# Side-chain replacements in a nanobody against ZapA

The target was the cell division protein ZapA from Eikenella.

Target sequence: MDSIDIFIDSYLDISFRAMTREGITDDDCDNLINSLSVVKGEYQDKDCIPKKLVNVFIDMLLYLWHCLEQQENIYNNIEQANKLKYLVNQLQYIASSMTAS

Starting nanobody, numbered sequentially rather than by an antibody scheme: QVQLVESGGGLVQAGGSLRLSCAASGRTDSINVIGWFRQAPGKEREIVGAINWRSGSTYYADSVRGRVTISRDYAQNTVYLQMNSLKPEDTAVYYCAALEYGRFFNLEGLREYAYWGQGTQVTVSS

Here is the predicted structure of the unmutated complex.
Amino acid sequence: MDSIDIFIDSYLDISFRAMTREGITDDDCDNLINSLSVVKGEYQDKDCIPKKLVNVFIDMLLYLWHCLEQQENIYNNIEQANKLKYLVNQLQYIASSMTAS
Amino acid sequence: QVQLVESGGGLVQAGGSLRLSCAASGRTDSINVIGWFRQAPGKEREIVGAINWRSGSTYYADSVRGRVTISRDYAQNTVYLQMNSLKPEDTAVYYCAALEYGRFFNLEGLREYAYWGQGTQVTVSS
């Protein structure tokens, strides 16, 4: 499994759980952030990004923000909402740094 | 190519229980999520819940919260929808649907699901 497949697999599982009452853990956040950082490291010197990663980036931040709103406004789980806010901010930073050059 | 076949529908008394099955075949390694949907007469098709195929994590719509359980038998490529405390308003055709691995999606969005079963009728009598 290449690093992008590892990131996408982690993202799909974690984003699924972020929408549920069960939510996500700090380890989930760390693992997802780490997996994208690995991808960034591999693509740092390349002037291209594979379509499958772009496809995830198109919806990722909006979807996770909707999950944040669900946790805060429907489930009244402020701890989860704060966890998701941190996750969104970290993923945005990494993805932006990969695509800005 | 994924094929999905629902079974287990039927007539049940209000307050009763029913278990639906969704058997998946074909390229099942391409499945990310199995969703359960329902469509009552004259209404739009709506999500009941979903399960992440590989992890087993579940999601439930508020309209059925606390009354349904989704589970999977990964070895048998089958997902189950256990429905309890059934009400007449649960009367609908129930569908399972599959989201493909590697695509981001809206769990509730019908257009995101590439493969659909034929549906199974659930009728809850009072």

Every structure and binding outcome below was predicted by computation, and none was measured.

## Asparagine 52 to leucine, phenylalanine 104 to tyrosine, leucine 107 to phenylalanine

The starting nanobody served as the first template. Its Asn52 in CDR2 and Leu107 in CDR3 both rested against target Phe16, while Phe104 in CDR3 met target Tyr11, Asp59 and Tyr63.

The variant ranked about level with the template, which was kept. Leu52 lay against target Leu12 and Asp13, Phe107 reached Met19 as well as Phe16, and Tyr104 traded its former partners for Leu12. Gains and losses may have cancelled.

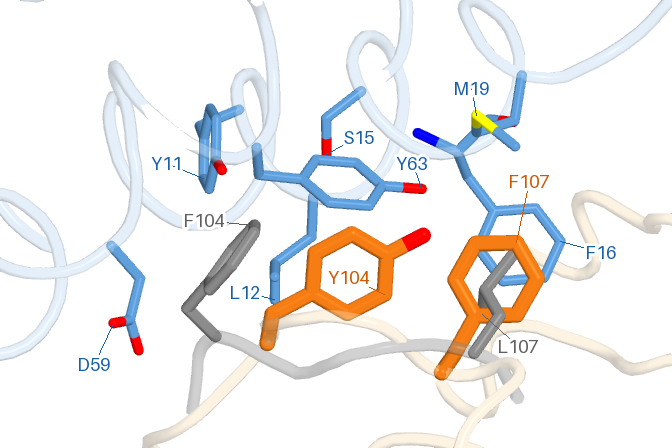
Phenylalanine 104 to tyrosine and leucine 107 to phenylalanine near target Tyr11, Leu12, Phe16, Met19 and Tyr63, with old side chains gray, new ones orange and target residues blue. In every panel, a dashed line is a polar contact in that particular model; the text goes by what most predictions agree on, which may be fewer bonds.

## Threonine 58 to phenylalanine, leucine 107 to methionine

Thr58 in the binder's CDR2 only grazed target Phe16 and Thr20, and Leu107 leaned on Phe16.

The predicted effect was neutral, so neither replacement was adopted. Phe58 remained peripheral despite its size, and Met107 added target Met19. Position 107 seemed to accept other hydrophobic side chains without obvious benefit.

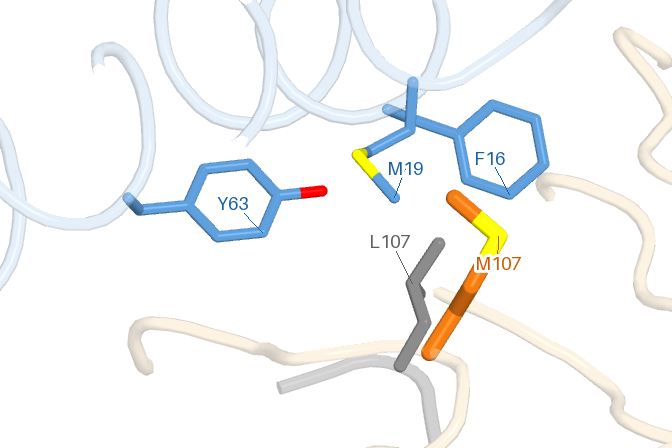
Leucine 107 to methionine beside target Phe16, Met19 and Tyr63.

## Arginine 54 to phenylalanine, serine 57 to proline, tyrosine 59 to arginine

All three replacements fell in CDR2. Binder Arg54 formed a salt bridge with target Asp9, Ser57 touched target Phe16 and Arg17, and Tyr59 covered target Phe16, Met19 and Thr20.

This variant ranked far worse and could not be placed reliably on the target. Losing a charge pair, constraining the backbone with proline and putting a charge on a largely nonpolar patch could each have contributed.

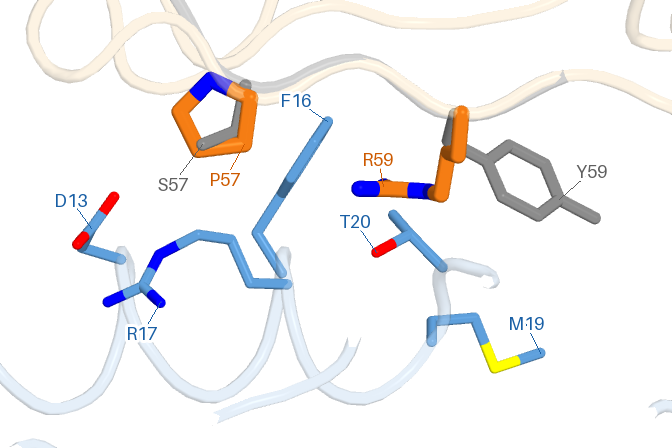
Tyrosine 59 to arginine and serine 57 to proline, overlaid on the template's pose near target Phe16, Arg17, Met19 and Thr20.

## Alanine 50 to proline, arginine 54 to tyrosine, phenylalanine 104 to tyrosine

In the template, Ala50 of CDR2 sat against target Phe16, Arg54 paired with target Asp9, and Phe104 touched target Tyr11, Asp59 and Tyr63.

The modelled interface deteriorated, and the binding position became uncertain. Tyr104 had already appeared in a neutral variant, so suspicion fell more on the lost salt bridge or on proline, which lacks a backbone hydrogen-bond donor.

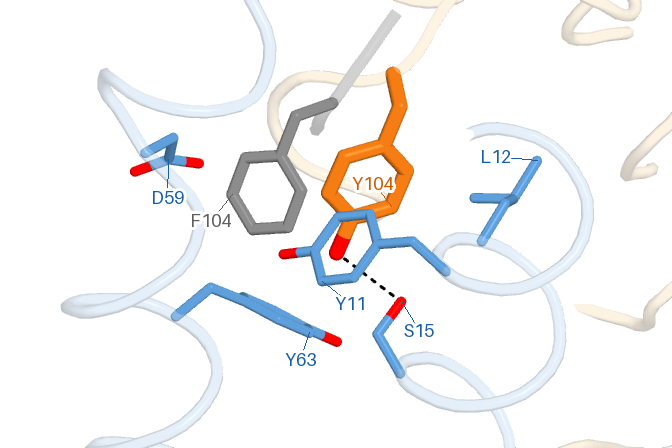
Phenylalanine 104 to tyrosine among target Tyr11, Leu12, Asp59 and Tyr63.

## Asparagine 52 to isoleucine, tyrosine 101 to histidine, phenylalanine 105 to leucine

Binder Asn52 contacted target Phe16, while two CDR3 rings, Tyr101 and Phe105, lay against target Leu12.

The variant was predicted to bind worse, with no dependable geometry to inspect. Shrinking both rings may have left Leu12 poorly covered, although isoleucine at 52 could also have been responsible.

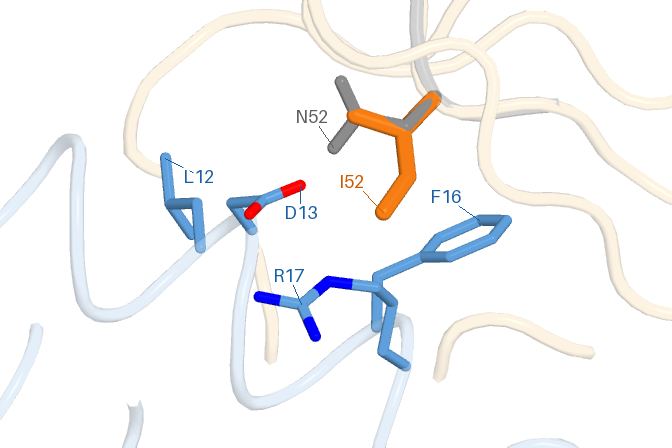
Asparagine 52 to isoleucine, superimposed on the template's pose beside target Leu12, Asp13, Phe16 and Arg17.

## Valine 33 to phenylalanine, threonine 58 to serine

Val33 in CDR1 was one of several binder residues around target Phe16. Thr58 merely brushed that ring and target Thr20.

The predicted effect was negative, and the model settled on no clear arrangement. Since position 58 contributed little contact, crowding from the larger side chain at 33 seemed the likelier cause.

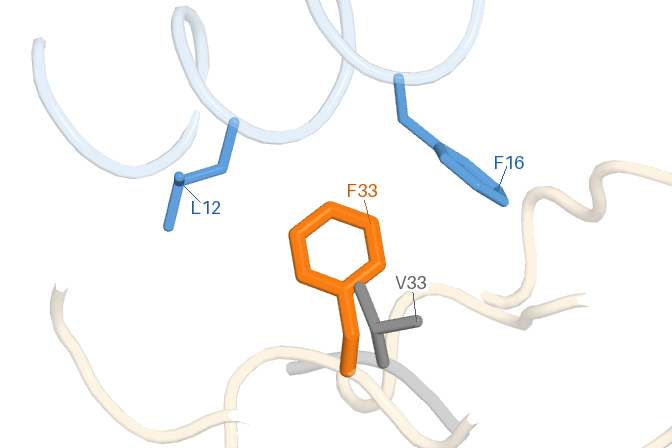
Valine 33 to phenylalanine next to target Leu12 and Phe16.

## Asparagine 32 to leucine, valine 33 to tyrosine

These neighbours in CDR1 touched different target residues: Asn32 met Leu12, and Val33 met Phe16.

The pair ranked worse than the template and left the docking in doubt. This again suggested too little room for a ring at 33, though the effect of Leu32 could not be separated out.

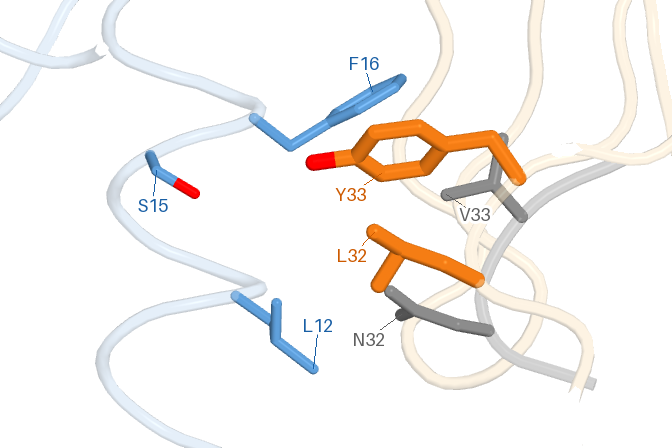
Valine 33 to tyrosine and asparagine 32 to leucine facing target Leu12, Ser15 and Phe16.

## Arginine 54 to histidine, serine 57 to glutamate, leucine 107 to aspartate

Binder Arg54 supplied the salt bridge to target Asp9. Ser57 bordered target Phe16 and Arg17, and Leu107 gave Phe16 a hydrophobic partner.

Predicted binding weakened, and no trustworthy complex emerged. Histidine is shorter than arginine and mostly uncharged, making it a poor substitute opposite aspartate. Burying new carboxylates near Phe16 would probably also have cost favorable contacts with water.

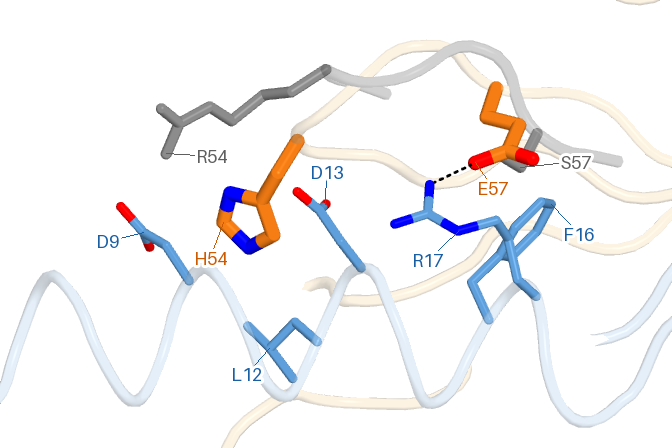
Serine 57 to glutamate and arginine 54 to histidine near target Asp9, Asp13, Phe16 and Arg17.

## Arginine 54 to glycine, serine 55 to aspartate, tyrosine 59 to arginine

The template's Arg54 and Ser55 engaged target Asp9 and Asp13, through a salt bridge and a hydrogen bond respectively. Its Tyr59 spanned target Phe16, Met19 and Thr20.

The variant ranked worse, its placement unresolved. Removing a positive charge and adding a negative one opposite two aspartates plausibly turned attraction into repulsion, and the ring at 59 was gone too.

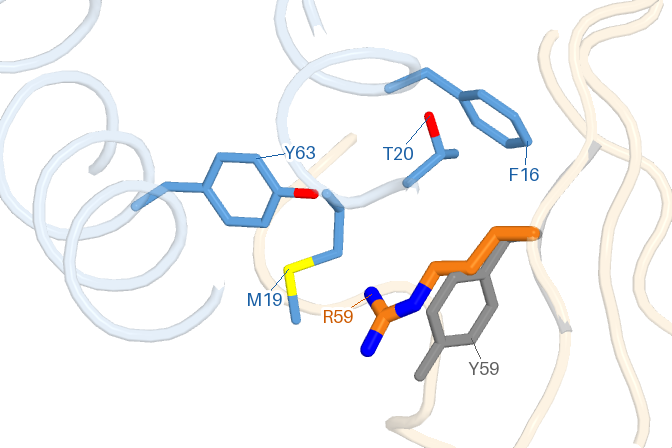
Tyrosine 59 to arginine, laid onto the template's pose near target Phe16, Met19 and Thr20.

## Asparagine 52 to valine, threonine 58 to phenylalanine

Within CDR2, Asn52 pressed against target Phe16, whereas Thr58 sat at the fringe of target Phe16 and Thr20.

The modelled interface deteriorated and gave no reliable contacts. Phe58 and Leu52 had each appeared in neutral variants, while isoleucine and valine at 52 both accompanied losses. Branching close to the backbone may therefore have suited position 52 poorly.

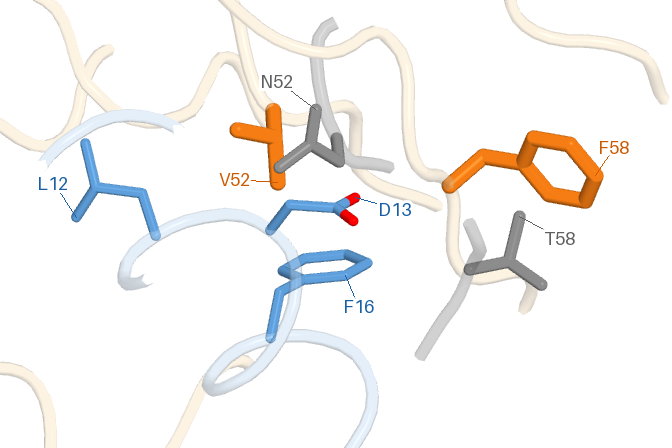
Asparagine 52 to valine and threonine 58 to phenylalanine, with target Leu12, Asp13 and Phe16.

## Serine 57 to threonine, phenylalanine 104 to leucine, phenylalanine 105 to arginine

Binder Ser57 adjoined target Phe16 and Arg17. In CDR3, Phe104 contacted target Tyr11, Asp59 and Tyr63, and Phe105 contacted target Leu12.

This variant ranked better and became the template, carrying all three replacements forward. Thr57 kept the same partners, Leu104 retained only Tyr63, and Arg105 lay against Asp59. Elsewhere in the binder, Arg103 gained a salt bridge to target Asp59 and Leu107 reached target Met19. The loop apparently resettled with positive charge beside an acidic residue, although no single replacement could be credited.

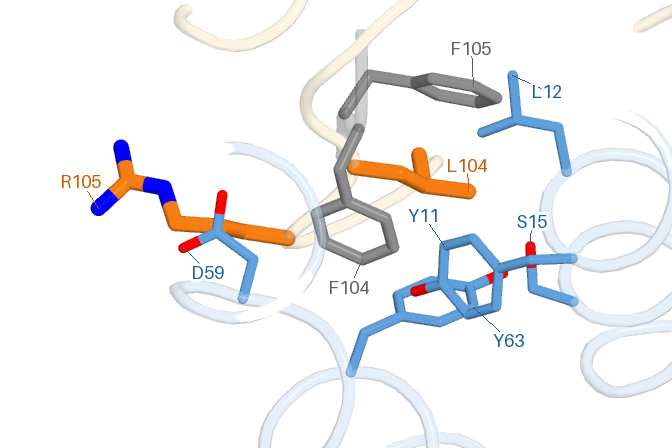
Phenylalanine 104 to leucine and phenylalanine 105 to arginine beside target Tyr11, Leu12, Asp59 and Tyr63.

## Tyrosine 101 to methionine, arginine 103 to lysine

In the new template's CDR3, Tyr101 rested on target Leu12, while Arg103 touched target Asn55 and paired with target Asp59.

The predicted effect was strongly negative, with no credible docking. Lysine preserved the charge but not arginine's broad hydrogen-bonding group, and methionine lacked tyrosine's ring and hydroxyl. Either difference could have mattered.

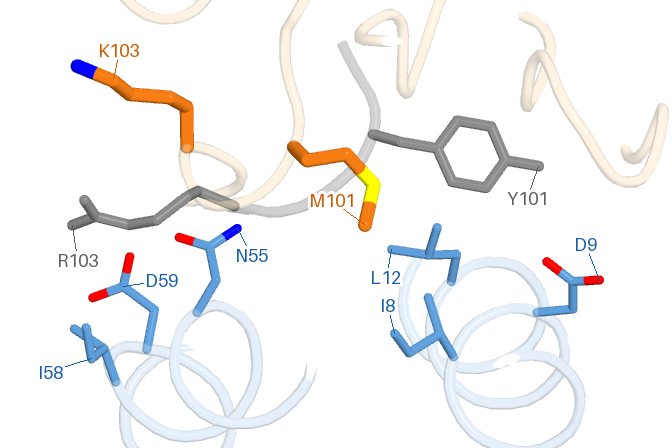
Tyrosine 101 to methionine and arginine 103 to lysine near target Ile8, Leu12, Asn55 and Asp59.

## Tyrosine 101 to tryptophan, arginine 103 to serine

Here too the binder's Tyr101 had covered target Leu12, and its Arg103 had engaged target Asn55 and Asp59.

The variant was predicted to bind much worse, and its orientation was uncertain. Serine could not form the salt bridge, and tryptophan may have been too broad for the space tyrosine occupied.

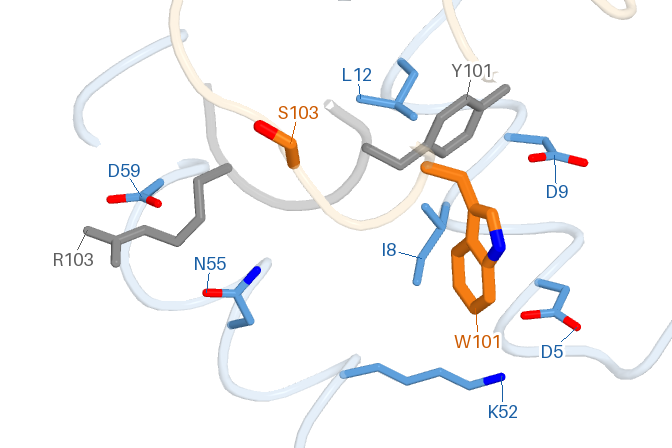
Tyrosine 101 to tryptophan and arginine 103 to serine near target Asp9, Leu12, Asn55 and Asp59.

## Valine 33 to methionine, glycine 102 to serine, leucine 107 to tryptophan

Binder Val33 and Leu107 both contacted target Phe16, with Leu107 also reaching Met19. Gly102 in CDR3 skimmed target Leu12, Asn55 and Val56.

The modelled interface deteriorated sharply, leaving no well-defined complex. Every replacement added bulk, so crowding was a reasonable guess. Losing glycine may also have restricted the loop's shape.

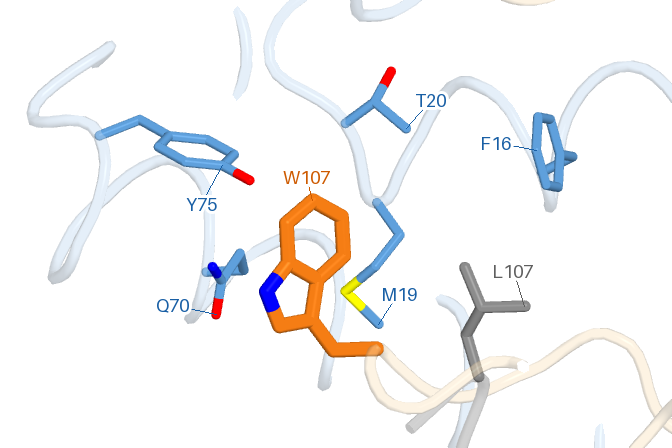
Leucine 107 to tryptophan beside target Phe16, Met19, Thr20 and Tyr75.

## Tyrosine 101 to phenylalanine, glycine 102 to leucine, leucine 104 to isoleucine

Along CDR3, Tyr101 met target Leu12, Gly102 lightly touched target Leu12, Asn55 and Val56, and Leu104 met target Tyr63.

The combination ranked worse and could not be positioned with confidence. Leucine in place of glycine was the most drastic change and may not have fitted, but the two subtler replacements could not be cleared.

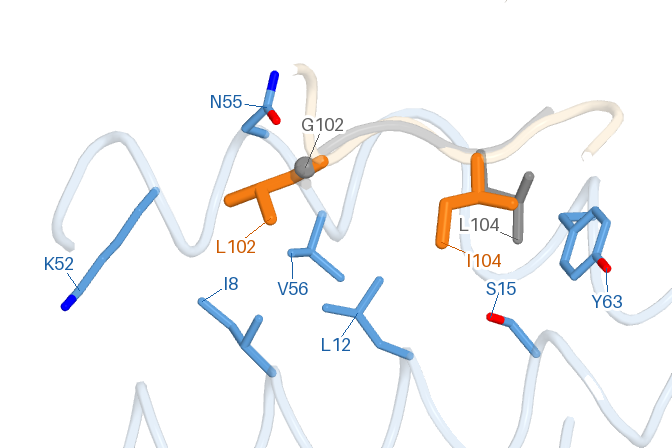
Leucine 104 to isoleucine and glycine 102 to leucine among target Leu12, Asn55, Val56 and Tyr63.

## Threonine 57 to leucine, asparagine 106 to leucine

Binder Thr57 lay against target Phe16 and Arg17, and Asn106 in CDR3 made only slight contact with target Tyr63.

The predicted effect was negative, so the template stayed. Leu57 kept the same partners, Leu106 reached target His66, and Leu104 gained target Tyr11 and Leu12. However, binder Arg103 lost its salt bridge to target Asp59, and the extra packing perhaps failed to compensate.

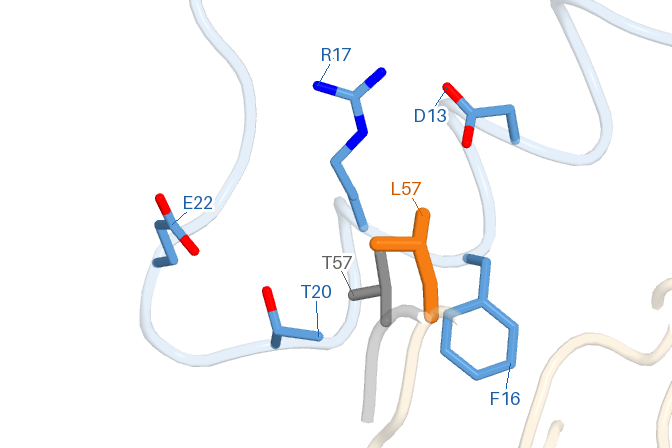
Threonine 57 to leucine near target Asp13, Phe16, Arg17 and Thr20.

## Tyrosine 101 to tryptophan, arginine 103 to histidine

The affected contacts were those of binder Tyr101 with target Leu12, and of binder Arg103 with target Asn55 and Asp59.

This variant ranked far worse, with no convincing placement. Histidine probably lacked the reach and charge to pair with Asp59. Because Arg103 had only ever been replaced together with Tyr101, their contributions remained entangled.

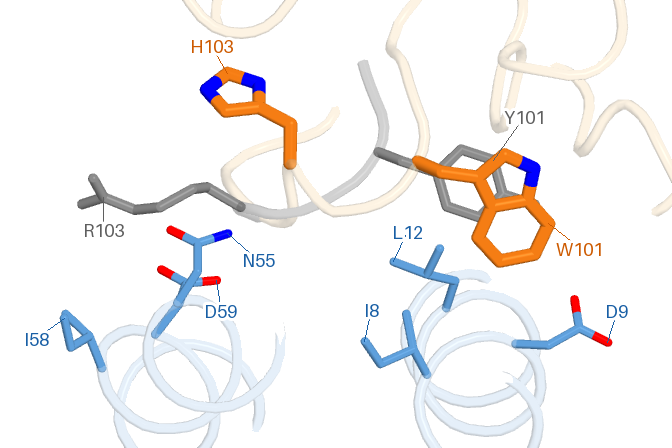
Tyrosine 101 to tryptophan and arginine 103 to histidine facing target Ile8, Leu12, Asn55 and Asp59.

## Asparagine 32 to lysine, leucine 104 to threonine

In this template, Asn32 only just reached target Leu12, while Leu104 sat against target Tyr63.

Predicted binding fell steeply, and the docking became unreliable. Lysine would have brought a charge near a hydrophobic residue, and threonine offered Tyr63 less nonpolar surface. Both were plausible costs.

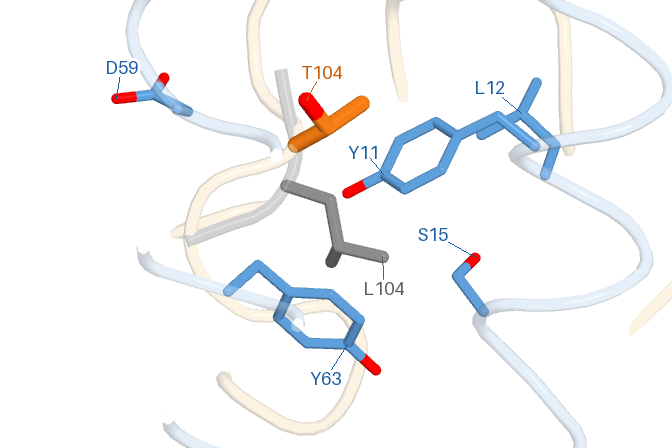
Leucine 104 to threonine among target Tyr11, Leu12, Asp59 and Tyr63.

## Leucine 104 to proline, asparagine 106 to phenylalanine

Both CDR3 residues faced target Tyr63, with Leu104 packed against it and Asn106 at its edge.

The modelled interface improved greatly, and both replacements were kept. Pro104 contacted target Tyr11 and Tyr63, and its backbone hydrogen-bonded to Tyr63. Phe106 settled against target Phe16 and Met19. In the rest of the binder, Asn32 regained target Leu12, Arg105 met target Tyr63, and Glu108 hydrogen-bonded to target His66.

Binder Tyr59 lost target Met19, and framework Arg65 no longer packed against target Arg21. Arg103 also gave up its salt bridge to target Asp59, but Arg105 now formed one. Proline may have held the loop in a useful shape while phenylalanine covered the hydrophobic patch, though neither was tested alone.

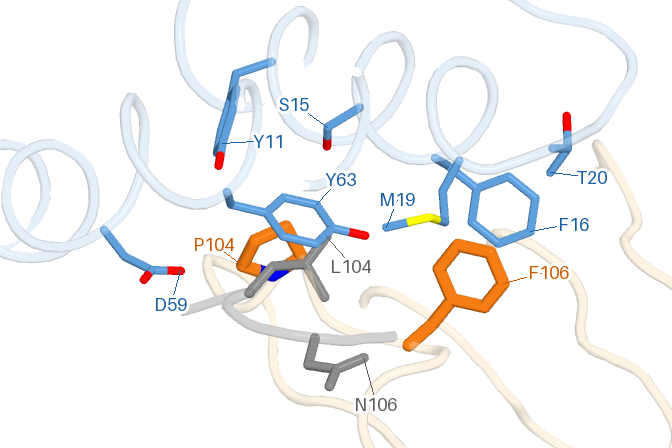
Leucine 104 to proline and asparagine 106 to phenylalanine beside target Tyr11, Phe16, Met19 and Tyr63.

## The resulting nanobody

That last variant was the best overall, ranking far better than the start with a confidently predicted interface. It carried serine 57 to threonine, phenylalanine 104 to proline, phenylalanine 105 to arginine and asparagine 106 to phenylalanine.

Final sequence: QVQLVESGGGLVQAGGSLRLSCAASGRTDSINVIGWFRQAPGKEREIVGAINWRSGTTYYADSVRGRVTISRDYAQNTVYLQMNSLKPEDTAVYYCAALEYGRPRFLEGLREYAYWGQGTQVTVSS

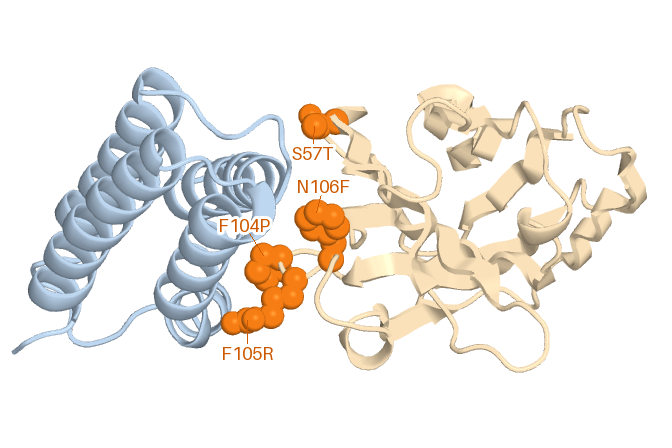
The whole final complex, with the target pale blue, the binder pale orange and side chains that differ from the start as orange spheres.

## What the predictions favored against ZapA

The predictions favored close cover of the helical face bearing target Leu12, Phe16 and Met19. Compact binder residues at 33, 50, 52 and 57 surrounded Phe16, together with the rings of Tyr59 and Phe106. Hydrophobic Leu107 joined Phe106 at Met19. Binder Asn32 and Tyr101 covered Leu12, and Tyr101 also touched target Ile8 and hydrogen-bonded to target Asp9. Binder Pro104 suited the aromatic pair of target Tyr11 and Tyr63.

Around that core, the models favored complementary polar groups: binder Arg54 for target Asp9, Ser55 for target Asp13, and Glu108 for target His66. Target Asp59 had an arginine partner in both improved designs, first at binder position 103 and then at 105. Framework Asp62 paired with target Arg21, although binder Arg65 remained close to that like charge.

The predictions argued against enlarging binder Val33 or Gly102, putting isoleucine or valine at 52, replacing Arg54 or Tyr101, and adding charges against the hydrophobic core. Since these replacements always came in combinations, each caution remained an inference.